# Reading an antibody interface on dihydrofolate reductase

A glutamine on a loop of Brachionus dihydrofolate reductase sits where the heavy chain (HC) and light chain (LC) of an antibody Fv meet, touched by both. All structures and binding effects here come from calculation rather than experiment.

Target: MSDVKLNAIAAMCDQNKGIGIKNQLPWSISEDAEYFLKVVKTTANKSKINAVIIGTNTWKSIPVQERPISPCLNVIISSKETNESLEYSQSADPKKILISRSINEAMIIIREKYSNTVESIYAIGGTRIYKEAMDSKFFNRFYLTRIFGSFNCDTFIEPKNFLDGFKKVDTSNLEKEEKMFNVTLNMLKSDPITGVSYIFEVYEKI

Starting Fv: VH: EVQLVQSGAEVKKPGASVKVSCKASGYEFDLFFMYWVRQAPGQGLEWIGEIDGSDGKTNFNEKFKSRATLTVDTSTSTAYLELSSLRSEDTAVYYCARRFRMYYWGQGTLVTVSS VL: DIQMTQSPSSLSASVGDRVTITCKASQNIGNNLAWFQQKPGKAPKGLIYSTFNLQSGVPSRFSGSGSGTDFTLTISSLQPEDFATYYCQQTYSRPYTFGQGTKVEIK

Computed backbone of the complex, before any changes:
Amino acid sequence: MSDVKLNAIAAMCDQNKGIGIKNQLPWSISEDAEYFLKVVKTTANKSKINAVIIGTNTWKSIPVQERPISPCLNVIISSKETNESLEYSQSADPKKILISRSINEAMIIIREKYSNTVESIYAIGGTRIYKEAMDSKFFNRFYLTRIFGSFNCDTFIEPKNFLDGFKKVDTSNLEKEEKMFNVTLNMLKSDPITGVSYIFEVYEKI
Amino acid sequence: EVQLVQSGAEVKKPGASVKVSCKASGYEFDLFFMYWVRQAPGQGLEWIGEIDGSDGKTNFNEKFKSRATLTVDTSTSTAYLELSSLRSEDTAVYYCARRFRMYYWGQGTLVTVSS
Amino acid sequence: DIQMTQSPSSLSASVGDRVTITCKASQNIGNNLAWFQQKPGKAPKGLIYSTFNLQSGVPSRFSGSGSGTDFTLTISSLQPEDFATYYCQQTYSRPYTFGQGTKVEIK
């Protein structure tokens, strides 16, 4: 059996744990958008791809021309959607879209049928998907952009104290990630256009 | 910052071809699609097509599919639009644009088709 | 192809005015709608993506609203630099079509 593990990636308002408003990001930070794509698209083994695990509301928040996130295997968690009811890019490869009823079911399918194809798995939201991912026995790391300031949000990572069960991975243990993503982790950054401060961090369960 | 710098203006005769370049900087080129859009004098904007910066996969507006070629050179972070069998109605400013959440546009390239 | 119809095609306004521009899609496009500003002789500039999201560096006097088929761009207090032509674009289905534009002129 594959030992492929489940990760999560999110950008979050540090103050209120908010991740969205009206199914969109509350902020517009170019380096965070690039970081998201680097993490979900980059593989160490170039013959493999990553997988993303997506709730239906998050799926609908992605512009149709960007669905599915290429080249990833996109796994939509839904009990109601079908391949016919999902909306996605006209250029999409339908083989890159999988519907699963739960993260546990998705993990079993990926580890059994896609172990030679999929290198890493990332839950990309929303609230229910992040909670289900963090509760999974397969869960490994949370790639978290902490964004500082006040942002109006209607969608959050829950519970608000979710980080109490995690510790931040020290920079000395992130050399592979920094090289692979061409990024500096655990360093305070500022968006040059808006002045918004943020940090890219990685968390593991205690 | 994201910058898209396009090649200079071109004057062409009907039936010729033109190739417009769009050099990207300030971001990782192969993570994003590049759009191509044109604007005839005094007219609105018209989407031509798109190309994936990573693997060169393309999608076209059917209107242009038979005459347009989109390519990329990832080593130089440059996208290209080639339009063949030019007609006078192809006179326009041609723009490249990067998509994904935020849009960034090149400065435009005027292509004039006249006898 | 999805038709995008903007209203009005032009308008005259004074500095400080509240300006609204509408964009109507010929079918439901969800929130797959972008707004652009273009000044004469210049490339378009992104203002809003996905109906609501202000692009970085765009002043907060700009806002977007709507869903489905009916969308609005609002400039809450028009400034001298806002006299331009504004375009919407649907990003739902190829070809990704634009509205015909709305020219905002000084009164």

That glutamine is Gln65. Numbering runs sequentially along each chain; antibody residues carry HC or LC, and unmarked residues are the target's. Each mutant is built on the best design so far, the reference, and replaces it only if superior.

## 1. LC R94Y/Y96S

Problem: What follows from the swaps LC R94Y/Y96S in CDR-L3?

Solution: Predicted affinity is higher, and this becomes the reference. LC Tyr94 keeps the backbone hydrogen bond to Gln90 and packs against Gln65, which LC Ser96 now only grazes. The aromatic cover for Gln65 seems to have changed position.

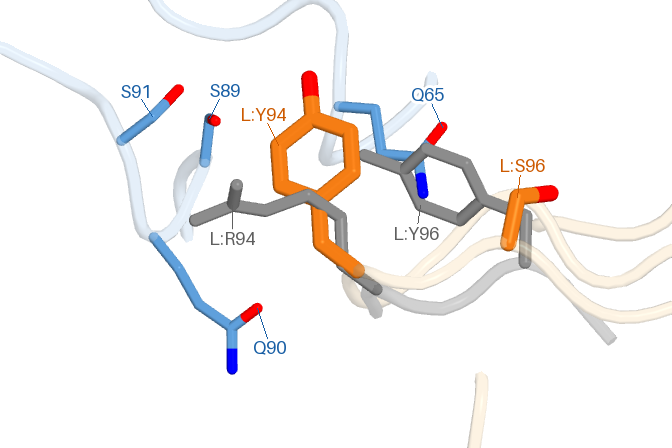
LC R94Y/Y96S near Gln65 and Gln90, with old side chains gray, new ones orange and target residues blue. These views use one predicted model apiece and draw its polar contacts as dashes; the discussion ignores those that don't recur across predictions.

## 2. HC R99Y and LC N32F/N53I

Problem: How does HC R99Y fare with LC N32F/N53I?

Solution: It scores far below the reference. The old side chains hydrogen-bond to Gln65 and the backbones of Val64 and Leu25, respectively. The mutant has no reliable pose, so blame cannot be assigned.

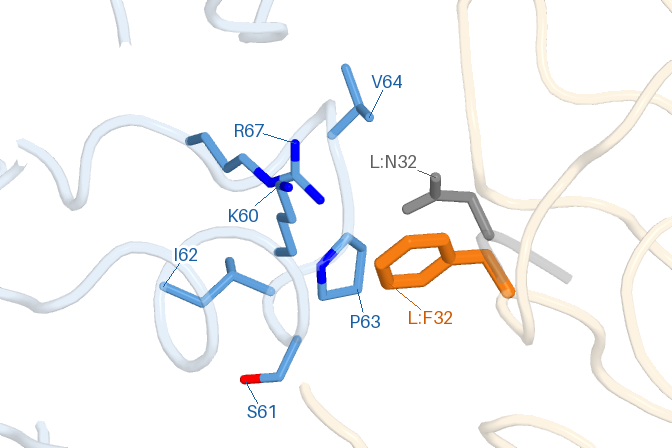
LC N32F near Ser61, Pro63 and Val64.

## 3. HC F32L and LC S56D/S93G

Problem: What happens with HC F32L and LC S56D/S93G?

Solution: Predicted affinity is much lower, with no dependable pose. In the reference, HC Phe32 lies against Glu34 and Leu37, LC Ser56 bonds to Ser28, and LC Ser93's backbone bonds to Gln65. An aspartate near Asp191 might be repelled, but that is conjecture.

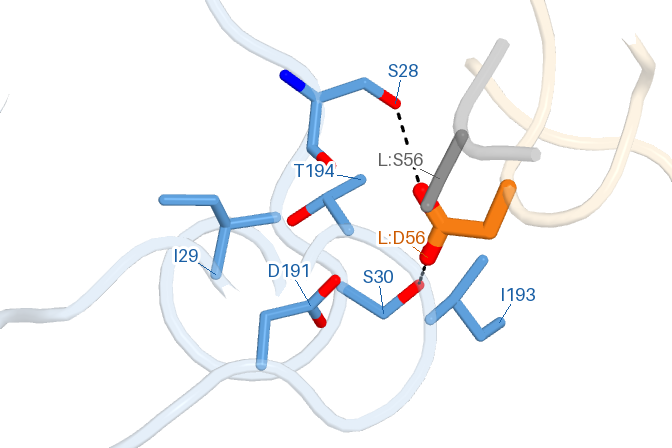
LC S56D near Ser28 and Asp191.

## 4. HC Y27E and LC Y94V/S96T

Problem: Where does HC Y27E with LC Y94V/S96T land?

Solution: Below the reference. HC Glu27 gains a hydrogen bond to Asn182, but LC Val94 and LC Thr96 leave Gln65 uncovered, and its bonds to HC Arg99 and LC Ser93 disappear. Valine is probably too short to replace the ring.

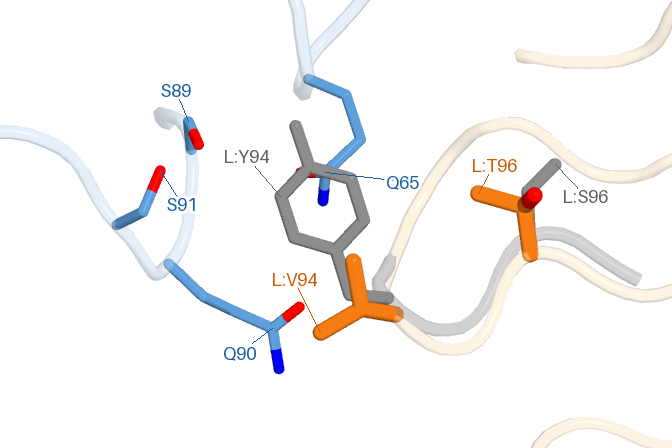
LC Y94V/S96T near Gln65 and Gln90.

## 5. LC Y92L/S96T

Problem: What does LC Y92L/S96T do in CDR-L3?

Solution: The mutant is inferior by the score. LC Leu92 still rests on Val64 but lacks the hydroxyl that bonded to Glu87, a plausible cost. LC Thr96, like the serine, hardly reaches Gln65.

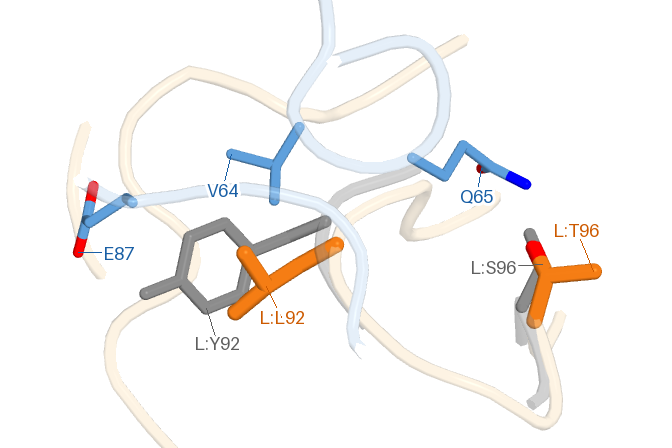
LC Y92L/S96T near Val64, Gln65 and Glu87.

## 6. HC K57R/R101Q and LC S96P

Problem: How does HC K57R/R101Q with LC S96P compare?

Solution: Predicted affinity is lower. HC Arg57 bonds to Ser70 instead of the Ser91 backbone, and LC Pro96 packs against Gln65. However, the shorter HC Gln101 only brushes Leu25, and HC Phe100 leaves Phe36. Lost hydrophobic packing may outweigh the gains.

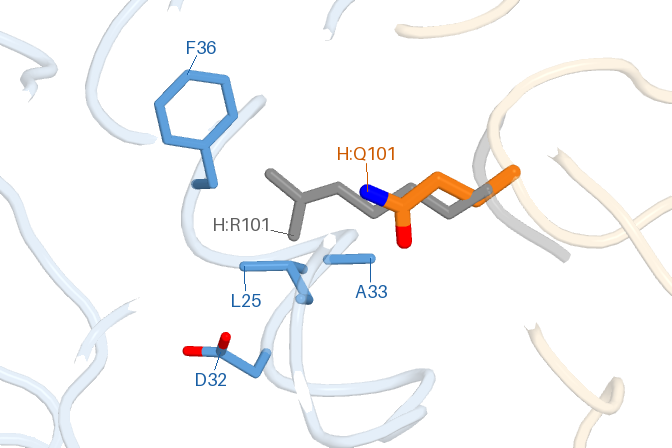
HC R101Q near Leu25, Ala33 and Phe36.

## 7. LC N53M/S56N

Problem: What comes of LC N53M/S56N in CDR-L2?

Solution: It scores below the reference. LC Met53 stays against Gln24 but cannot bond to the Leu25 backbone. LC Asn56 reaches Ile193, yet its backbone bond to Ser28 is gone. Extra bulk seems a poor trade for these polar links.

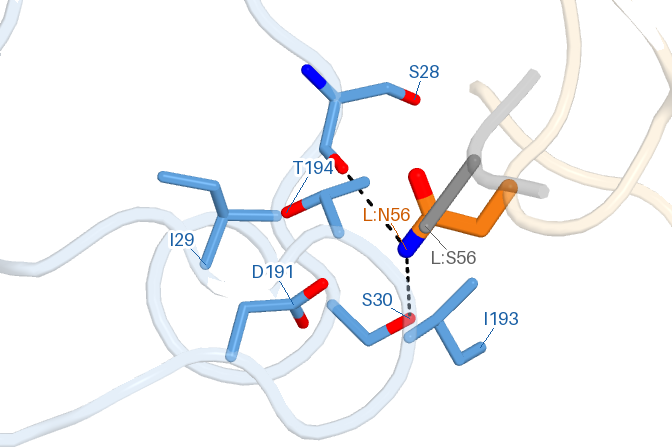
LC S56N near Ser28 and Ile193.

## 8. HC G26K/F100R and LC Y94L

Problem: What is the effect of HC G26K/F100R with LC Y94L?

Solution: By the score it is greatly inferior, and its pose is uncertain. HC Gly26 scarcely meets the target, but HC Phe100 packs against Ala33, Phe36 and Leu37. Placing a charge on that hydrophobic patch is a likely culprit, though the ring covering Gln65 also goes.

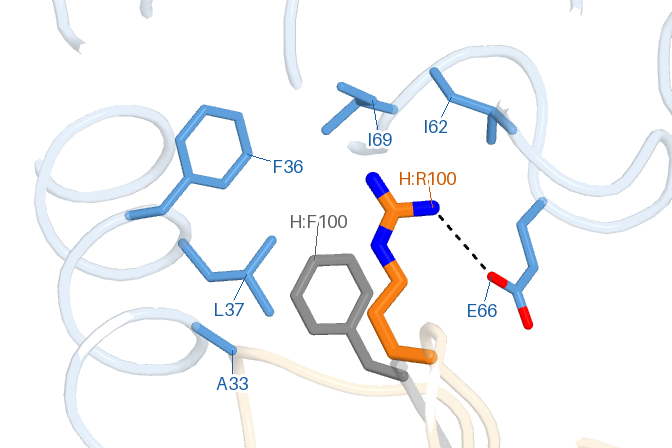
HC F100R near Ala33, Phe36 and Leu37.

## 9. LC S50P/L54I/Y92D

Problem: How does LC S50P/L54I/Y92D fare?

Solution: It scores about level with the reference. LC Asp92 gives up Glu87 and most contact with Val64, while LC Ile54 remains peripheral. LC Pro50 engages Gln24, and HC Arg101 forms a salt bridge with Asp32, perhaps compensating.

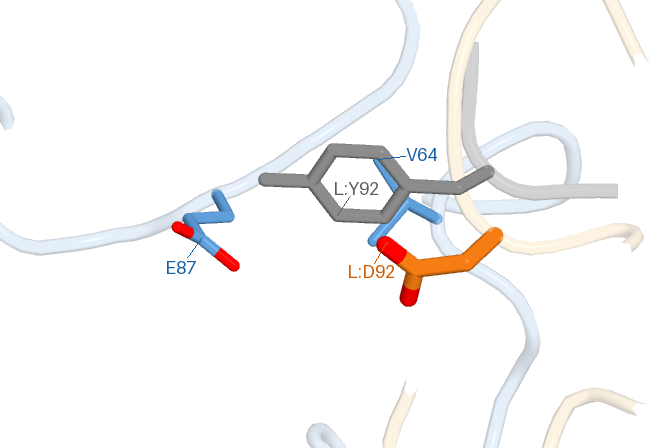
LC Y92D near Val64 and Glu87.

## 10. LC N31I/N32F/T91L

Problem: What follows from LC N31I/N32F/T91L, spanning CDR-L1 and CDR-L3?

Solution: Predicted affinity is higher, giving a new reference. LC Ile31 makes fresh contact with Gln24. LC Phe32 trades a bond to the Val64 backbone for packing along Ser61, Ile62 and Pro63, while LC Leu91 stays marginal. Added hydrophobic contact probably helps, and LC N32F alone evidently need not cause mutant 2's collapse.

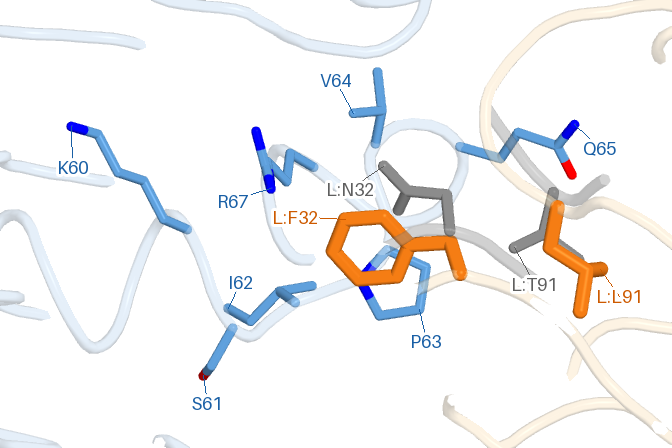
LC N32F/T91L near Ser61, Ile62, Pro63 and Val64.

## 11. HC F33L and LC S56L/S93A

Problem: Where does HC F33L with LC S56L/S93A land?

Solution: Far below the reference. LC Leu56 contacts Ile193 but forfeits the serine's hydrogen bond, which in this reference goes to Asp191. LC Ala93 loses the backbone bond to Gln65, and HC position 33 makes little contact either way. The missing bonds may explain part of the drop.

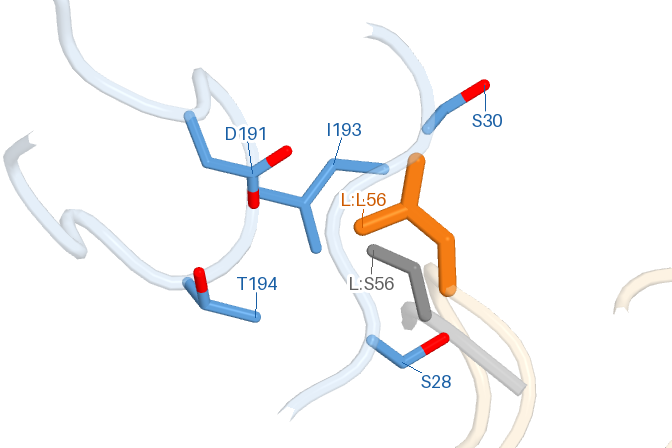
LC S56L near Asp191 and Ile193.

## 12. HC F32Y/G53V

Problem: What does HC F32Y/G53V do in CDR-H1 and CDR-H2?

Solution: The mutant is superior by the score and becomes the reference. HC Tyr32 preserves the packing against Glu34 and Leu37, and its hydroxyl adds a hydrogen bond to Glu34. That is the visible gain, although HC Val53, with no steady contact, could act indirectly.

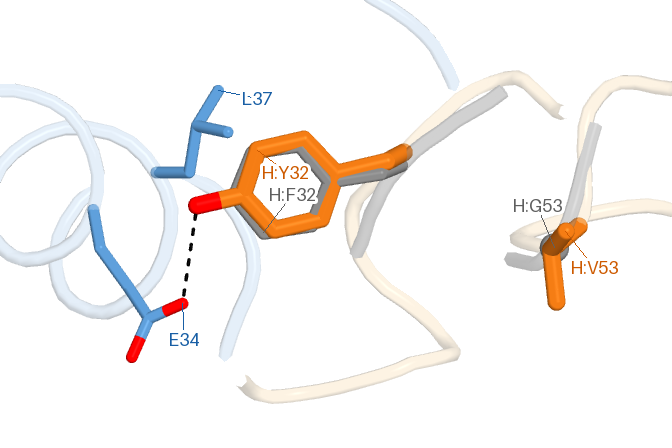
HC F32Y/G53V, with target Glu34 and Leu37.

## 13. HC E28M and LC N53H

Problem: How does HC E28M with LC N53H compare?

Solution: Predicted affinity is essentially unchanged. HC Met28 keeps the backbone bond to Glu34 and packing against Lys38. LC His53 leaves Gln24 but bonds to the backbones of Leu25 and Trp27, so one polar side chain apparently stands in for another.

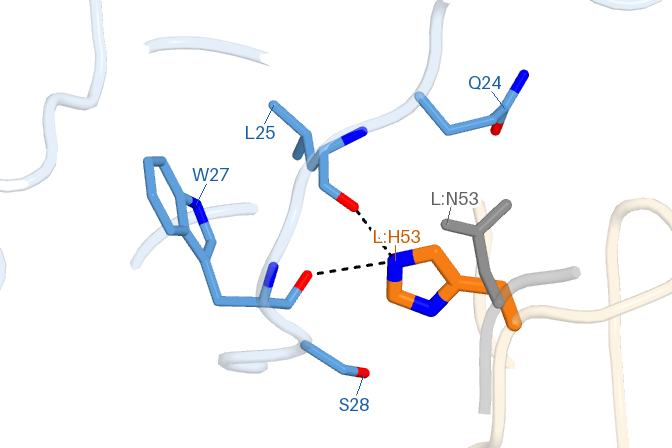
LC N53H near Gln24, Leu25 and Trp27.

## 14. HC R99Y/M102E and LC I31K

Problem: What comes of HC R99Y/M102E with LC I31K?

Solution: It roughly ties the reference. HC Tyr99 loses the Gln65 bond and replaces a salt bridge to Glu66 with a hydrogen bond. Possibly offsetting this, HC Glu102 bonds to Ser28 and Ser30, where methionine only packed, and LC Lys31 adds a bond to the Lys22 backbone.

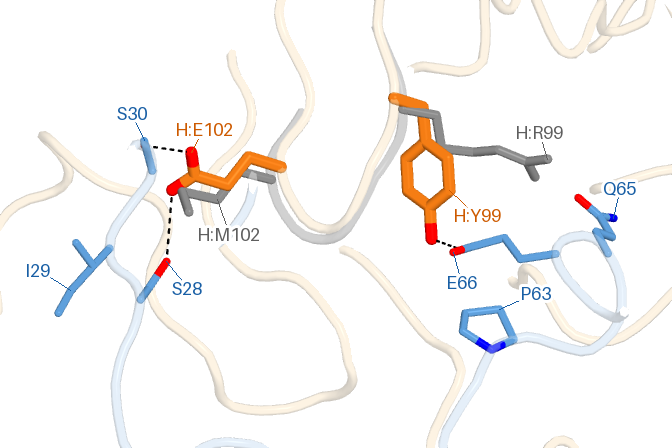
HC R99Y/M102E near Ser28, Ser30 and Glu66.

## 15. LC F32L/Y92R

Problem: What happens with LC F32L/Y92R?

Solution: It scores above the reference and takes its place. LC Leu32 covers Ser61, Ile62 and Pro63 as the ring did. LC Arg92 gives up Val64 but turns the Glu87 hydrogen bond into a salt bridge, and HC Glu28 pairs with Lys38. Charge matching plausibly outweighs the hydrogen bonds lost at Gln65 and Gln24.

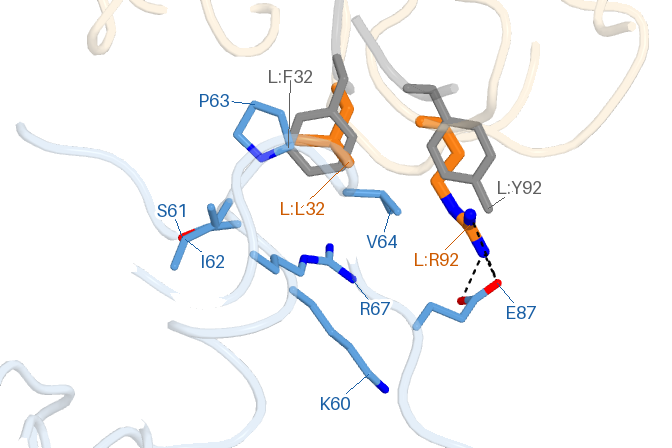
LC F32L/Y92R near Ser61, Pro63 and Glu87.

## 16. HC R99Y and LC N53I

Problem: What is the effect of HC R99Y with LC N53I?

Solution: Predicted affinity is much lower. HC Tyr99 packs against Pro63 and Glu66 without the salt bridge, and LC Ile53 retains Gln24 but drops the Leu25 backbone bond. Packing seems unable to replace these polar contacts, though neither swap is isolated.

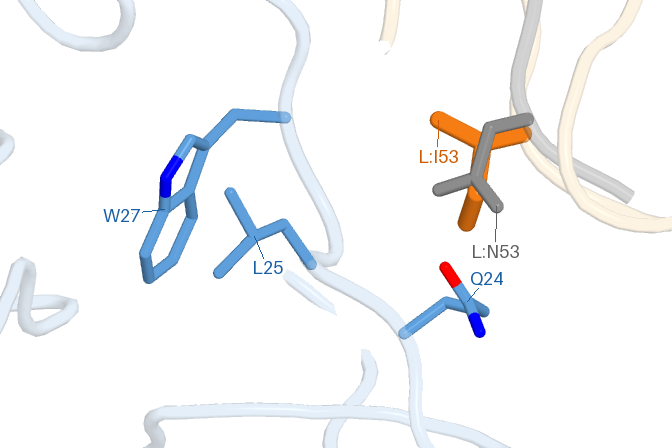
LC N53I near Gln24, Leu25 and Trp27.

## 17. HC R99Y and LC L32F

Problem: How does HC R99Y fare with LC L32F?

Solution: The mutant is markedly inferior by the score. LC Phe32 touches the same residues as leucine, but HC Tyr99 offers Glu66 only a neutral partner, and the HC Glu28 bridge to Lys38 goes too. Losing the arginine looks costly unless other gains compensate, as they may in mutant 14.

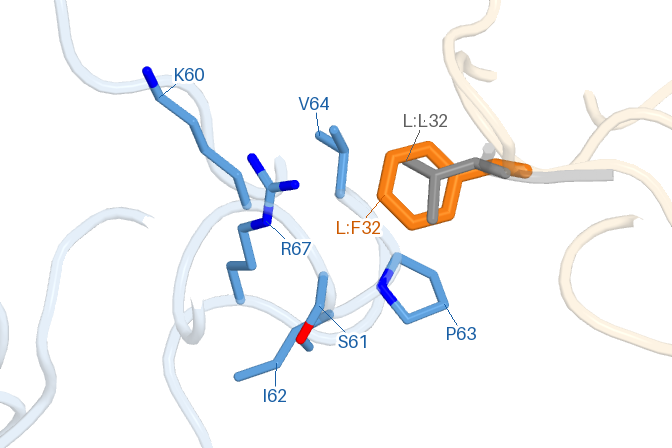
LC L32F near Ser61, Ile62 and Pro63.

## What the target wants

Mutant 15 is the best overall, with predicted affinity far higher than the starting Fv's and a confidently modelled interface. It carries HC F32Y/G53V and LC N31I/N32L/T91L/Y92R/R94Y/Y96S.

Final Fv: VH: EVQLVQSGAEVKKPGASVKVSCKASGYEFDLYFMYWVRQAPGQGLEWIGEIDVSDGKTNFNEKFKSRATLTVDTSTSTAYLELSSLRSEDTAVYYCARRFRMYYWGQGTLVTVSS VL: DIQMTQSPSSLSASVGDRVTITCKASQNIGILLAWFQQKPGKAPKGLIYSTFNLQSGVPSRFSGSGSGTDFTLTISSLQPEDFATYYCQQLRSYPSTFGQGTKVEIK

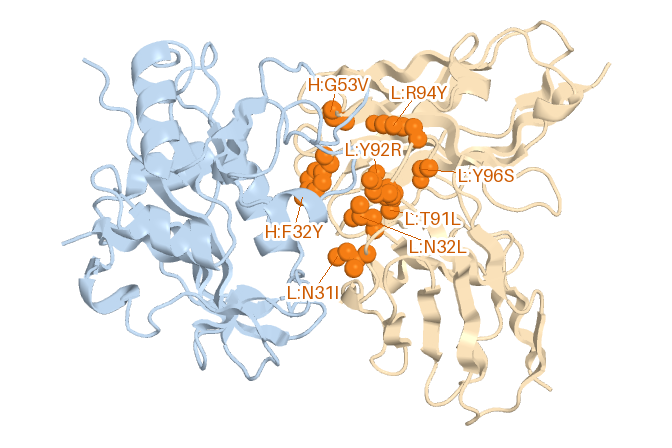
The final complex, with the target pale blue, the binder pale orange and side chains that differ from the start as orange spheres.

Because swaps come in groups, each preference is an inference. The predictions favor positive partners for the loop glutamates, HC Arg99 for Glu66 and LC Arg92 for Glu87. They favor rings at HC Phe100 on the Ala33, Phe36 and Leu37 patch, HC Tyr32 beside Glu34, and LC Tyr94 over Gln65. LC position 32 suits a hydrophobic side chain along Ser61 to Pro63, and HC position 101 a long one against Leu25. CDR-L2 does best staying polar, with asparagine or histidine at LC position 53 and a small serine at LC position 56.

The predictions argue against placing charge on the hydrophobic patch, uncovering Gln65, enlarging LC Ser56, or trading salt bridges and bonds to the target backbone for packing alone.